Mutating a nanobody against the Rv2175c wHTH domain-containing protein

The target is a DNA-binding protein from Actinomycetes that contains an Rv2175c winged helix-turn-helix (wHTH) domain.

Target sequence: MSETTGQVRFLRVAAVATRIGASESKVRIMIRKKLIAAERDGERGMYLVPETECDRYLADRRARSAA

Starting nanobody: QVQLQESGGGLVQTGGSLRLSCKASGRTSSILTMAWSRQAPGKQREFVASINWRSGSTYYSGSVKGRFTVSRDNAKETVYLQMNDLKPEDSAVYYCAAIAHPPGLPSDILDLYWGRGTQVTVSS

The site comprises the target strand V8 to L11, the helix residues A15 and R19, and loop residues including Q7, R12 and much of the stretch from E39 to L48. Numbering is sequential along each chain and follows no antibody scheme. All structures and outcomes here are computed rather than measured, so real binding may differ. Each mutant is made from the current lead, the best design so far, and compared with it.

Q: The starting nanobody has no reliable pose, so its contacts are unknown. What does I109Q/D111L, in its CDR3 loop, do?

A: The mutant ranks lower. It also lacks a reliable pose, so contacts cannot explain the drop.

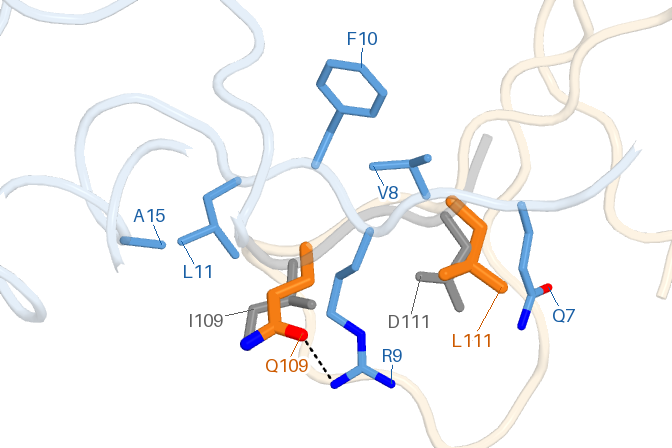
Binder mutations I109Q/D111L near target Q7 to L11 and A15, with old side chains gray, new ones orange and target residues blue. In every panel, a dashed line is a polar contact in that particular model; the text goes by what most predictions agree on, which may be fewer bonds.

Q: How does L112V, which shortens another CDR3 side chain, fare?

A: It ranks about the same, and its placement stays uncertain.

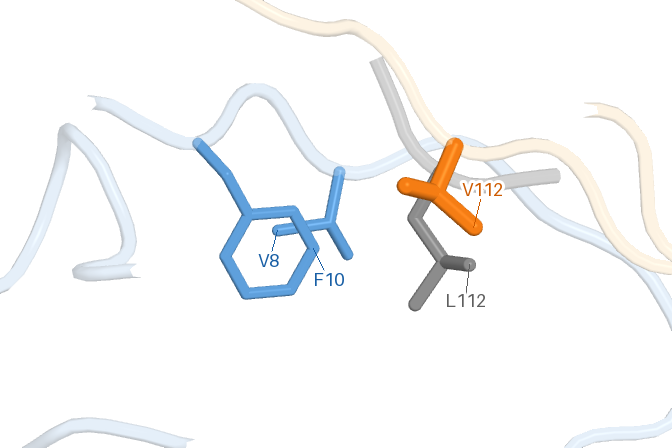
L112V beside target V8 and F10.

Q: What comes of adding a negative charge to CDR2 with N52D?

A: Predicted binding is essentially unchanged, and no clear pose emerges.

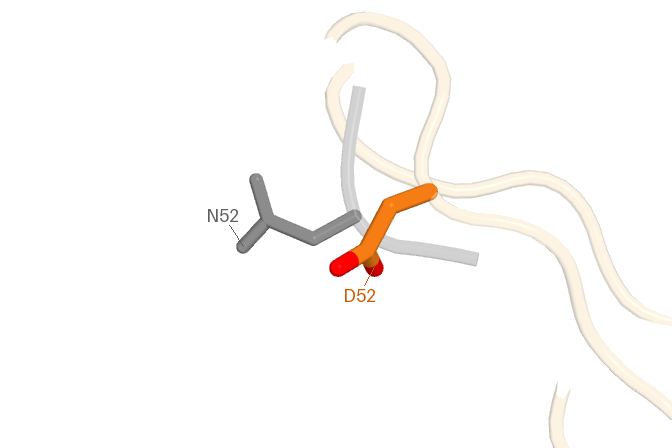
N52D, with no target residue near enough to draw.

Q: What if L112G removes that CDR3 leucine's side chain altogether?

A: The mutant is about level with the start, still without a dependable pose.

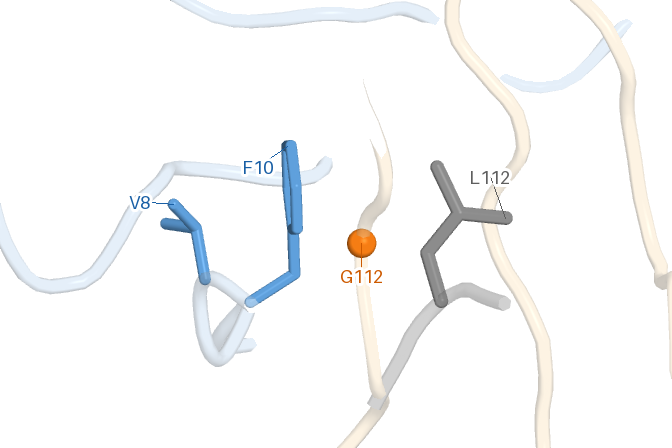
L112G beside target V8 and F10.

Q: I99F puts an aromatic ring into CDR3. How does it rank?

A: The ranking hardly moves and the pose is unresolved. The starting nanobody remains the current lead.

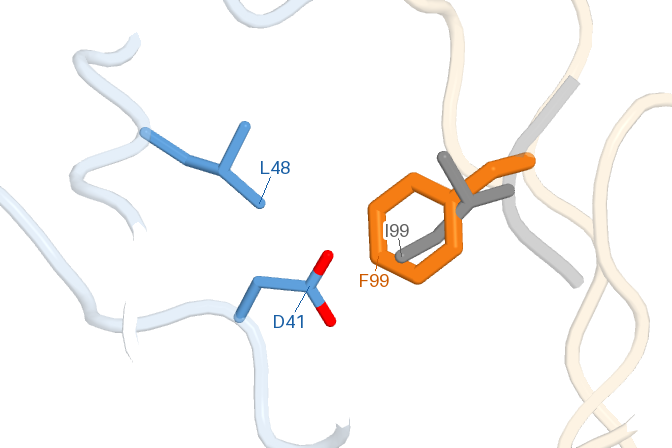
I99F near target D41 and L48.

Q: L32Y/L112R replaces leucines in CDR1 and CDR3. What follows?

A: This is a far better predicted binder, and it becomes the current lead. A defined pose appears: binder R112 makes a backbone hydrogen bond with target V8, lies against F10 and forms a salt bridge with E39. Binder Y32 only grazes target R12. Arginine plausibly suits its place because its long stem can cover a ring while its charged tip reaches an acid, though this pair alone cannot apportion the credit.

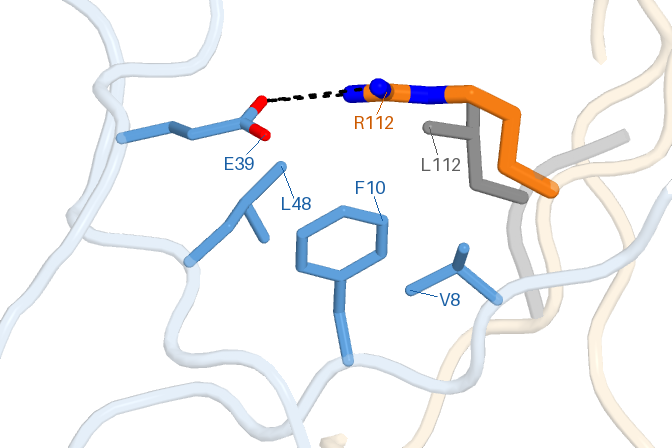
L112R among target V8, F10, E39 and L48.

Q: Binder P102, in CDR3, just brushes target R9. What does P102N do?

A: It ranks lower. N102 makes equally little contact with R9. Binder W114 loses its packing on target G6 and V8, while binder Y32 and D108 gain contact with target M46 and A15, respectively. Proline's rigidity may help shape the loop.

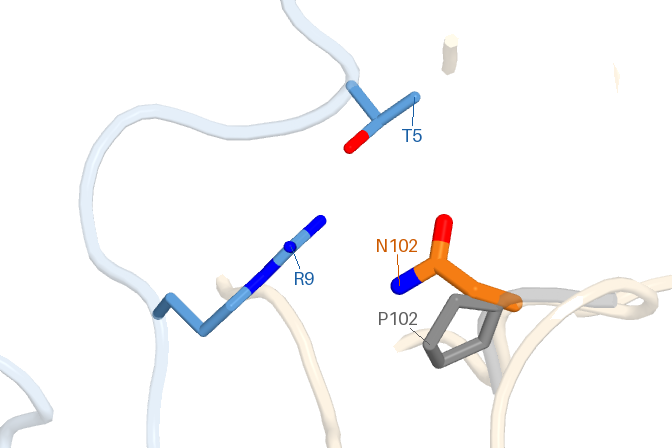
P102N near target T5 and R9.

Q: Binder I99 has no consistent contact with the target. How does I99Y compare?

A: The mutant ranks higher, so Y99 joins Y32 and R112 in the current lead. Its ring rests against target F10 and L48, probably filling space that isoleucine cannot. Elsewhere, binder Y32 meets target M46, binder F47 meets target G42, and binder D108 forms a salt bridge with target R12, while binder W114 loses contacts. The earlier I99F lacks a reliable pose, so it cannot show whether the hydroxyl matters.

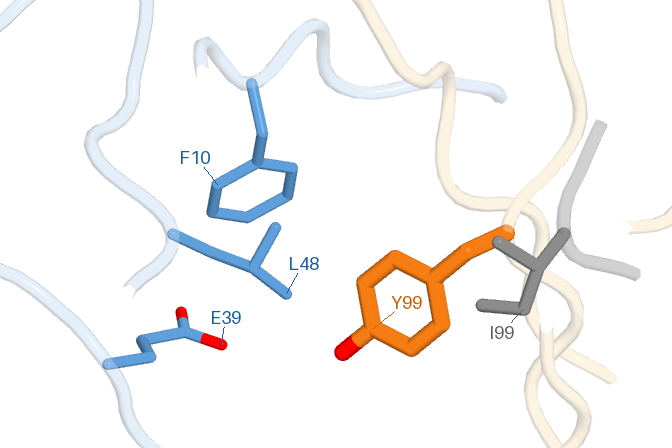
I99Y near target F10, E39 and L48.

Q: Binder R112 contacts target V8, F10 and E39. What happens with R112H?

A: A far poorer predicted binder results. Histidine keeps the V8 backbone bond and F10 packing but loses the E39 salt bridge, probably because it is shorter and mostly uncharged. The bridge from binder D108 to target R12 also goes.

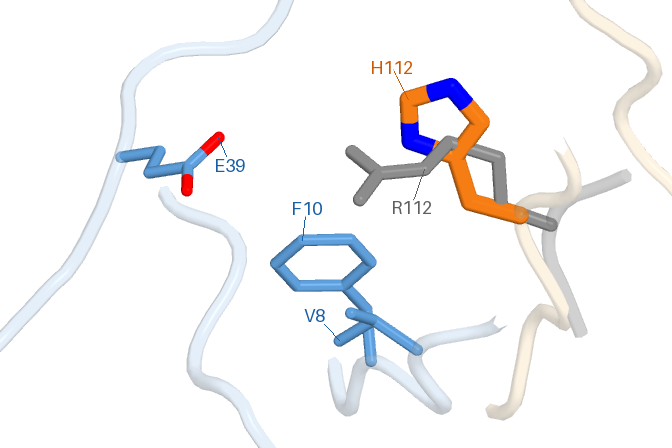
R112H beside target V8, F10 and E39.

Q: Binder I109 lies against target R9. What is the effect of I109G?

A: It ranks lower. Glycine only skims target F10 and L11, and backbone hydrogen bonds disappear between binder D108 and target R12 and between binder R112 and target V8. The D108 salt bridge shifts to target R19. Glycine here probably loosens the segment that pairs with the target strand.

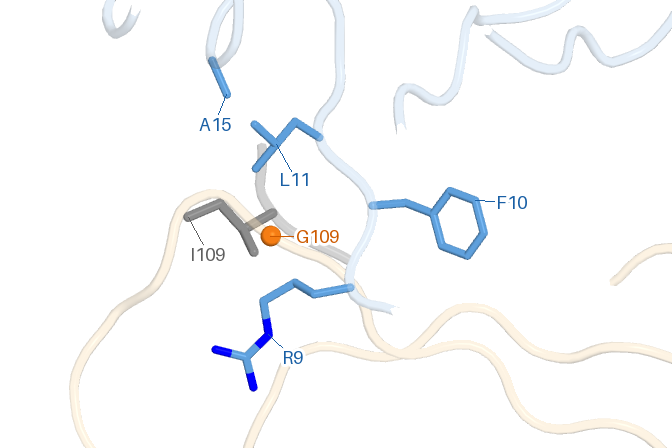
I109G near target R9, F10, L11 and A15.

Q: Binder Y32 now hydrogen-bonds to target R12 and touches R12 and M46, while binder R112 engages target V8, F10 and E39. How does Y32W/R112L fare?

A: The pair ranks far lower. W32 keeps only the M46 contact, and L112 retains V8 and F10 without the E39 salt bridge. Either loss could contribute.

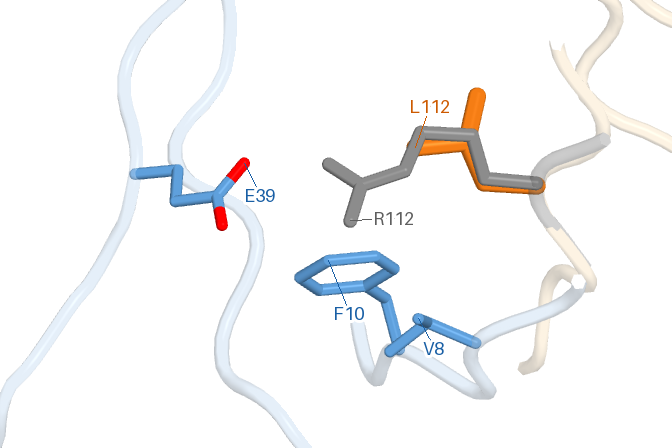
R112L beside target V8, F10 and E39.

Q: What about R112L alone, at the same position facing target V8, F10 and E39?

A: This too is a much poorer predicted binder. The backbone bond and F10 packing persist, and the E39 salt bridge is the only contact lost. That points to the charge pair as arginine's main contribution.

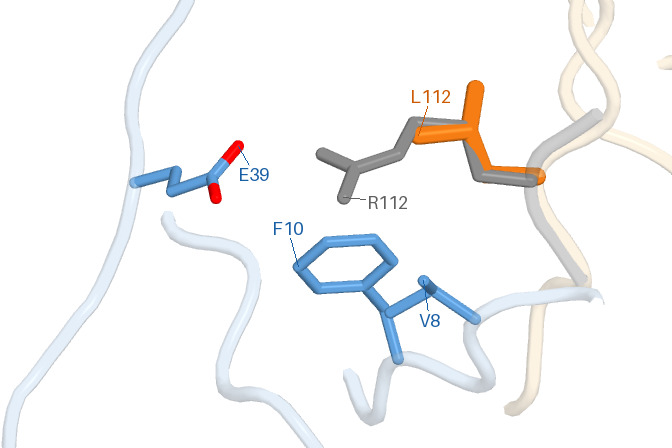
R112L with target V8, F10 and E39.

Q: Binder Y99 touches target F10 and L48, and binder R112 touches target V8, F10 and E39. What does Y99I/R112A do?

A: It ranks far below the current lead. I99 finds no lasting contact, and A112 keeps V8 and F10 but cannot pair with E39. The result fits the other replacements of R112, although losing the tyrosine may add to it.

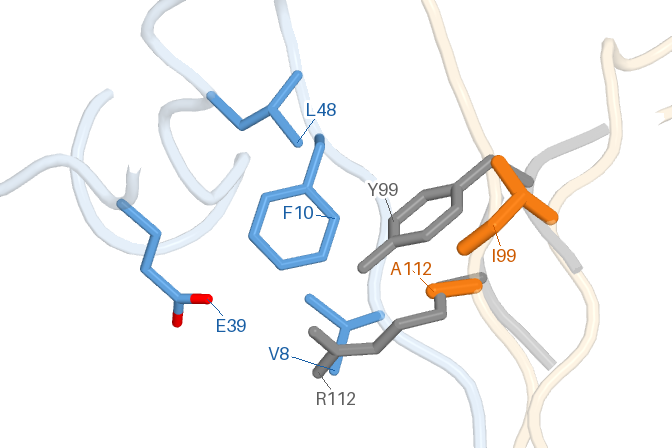
Y99I/R112A among target V8, F10, E39 and L48.

Q: Binder D111 sits against target Q7 and forms a salt bridge with R9. How does D111Q compare?

A: Predicted binding is far poorer. Glutamine instead touches target G6 and hydrogen-bonds to its backbone. Binder P102 and Y113 also lose their packing on target R9 and Q7, respectively. A neutral hydrogen bond apparently cannot replace the charge pair.

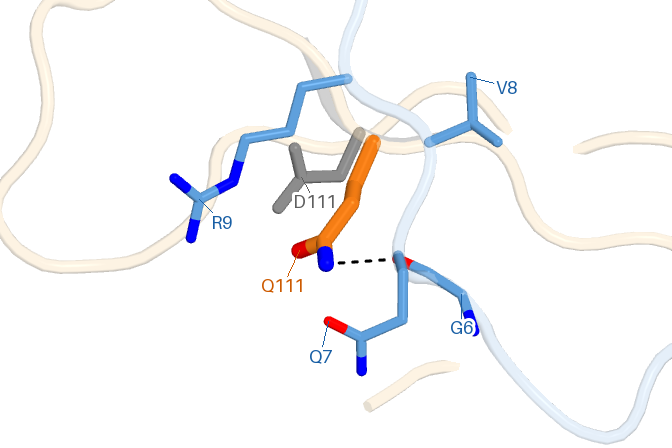
D111Q beside target G6, Q7, V8 and R9.

Q: Binder D108 has a backbone hydrogen bond and a salt bridge with target R12, and touches A15. What comes of D108G?

A: The mutant is a better predicted binder, and G108 is carried into the current lead. Only the backbone bond with R12 remains, so the contacts do not explain the gain. Glycine may let the loop turn with less strain, or avoid the cost of stripping water from an aspartate.

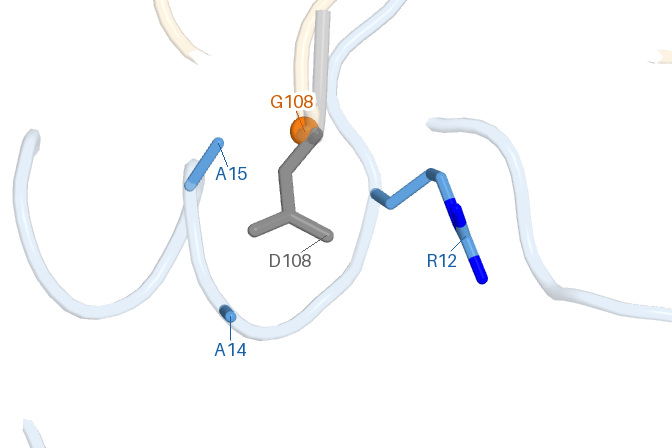
D108G near target R12, A14 and A15.

Q: Binder Y99 still rests on target F10 and L48. How does Y99I fare on its own?

A: It ranks lower. Isoleucine scarcely reaches L48 and misses F10, which supports the idea that the larger ring fills this space.

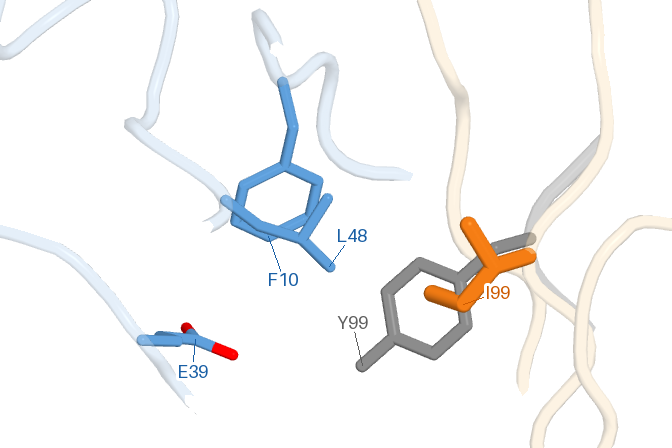
Y99I near target F10, E39 and L48.

Q: Binder P102 now packs against target R9. Binder L110 makes a backbone hydrogen bond with target F10 and touches R12 and M46. What does P102D/L110W do?

A: The mutant ranks far lower. D102 gains a salt bridge with R9, and W110 adds target L48 to leucine's contacts, but binder Y32 loses its hold on target R12 and M46. The bulky tryptophan may displace Y32, or the loop may miss its proline; the two effects cannot be separated.

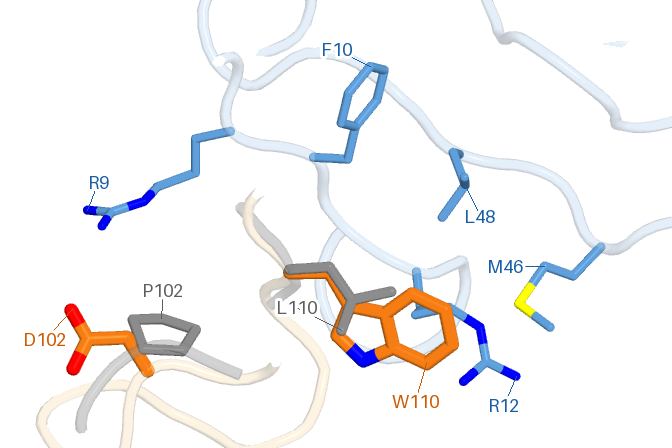
P102D/L110W among target R9, F10, R12, M46 and L48.

The best design overall carries L32Y/I99Y/D108G/L112R. It is a far better predicted binder than the start, with a confidently modelled interface.

Final nanobody: QVQLQESGGGLVQTGGSLRLSCKASGRTSSIYTMAWSRQAPGKQREFVASINWRSGSTYYSGSVKGRFTVSRDNAKETVYLQMNDLKPEDSAVYYCAAYAHPPGLPSGILDRYWGRGTQVTVSS

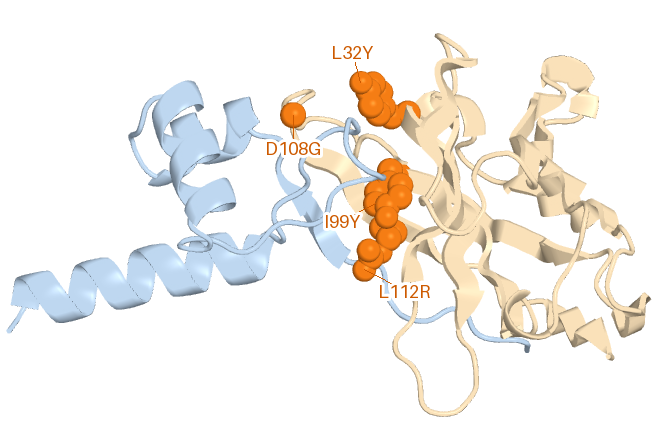
The final complex, with the target pale blue, the binder pale orange and side chains that differ from the start as orange spheres.

The predictions favor a CDR3 that runs along the target strand, with binder G108, L110 and R112 making backbone hydrogen bonds to target R12, F10 and V8, respectively. Charge pairs appear to anchor it: arginine at binder 112 for target E39, and aspartate at binder 111 for target R9.

Around these, they favor tyrosine at binder 99 against target F10 and L48, isoleucine at 109 and proline at 102 beside target R9, and glycine over aspartate at binder 108. Binder Y32 covers target R12 and M46, though its own contribution is never isolated. Binder F47, S50 and Y59 meet the target loop around D41 and are untested.

The changes to avoid, by these predictions, are neutralizing binder 111 or 112, shrinking 99 or 109, and replacing P102. Tryptophan at 32 or 110 is suspect, but appears only alongside another mutation.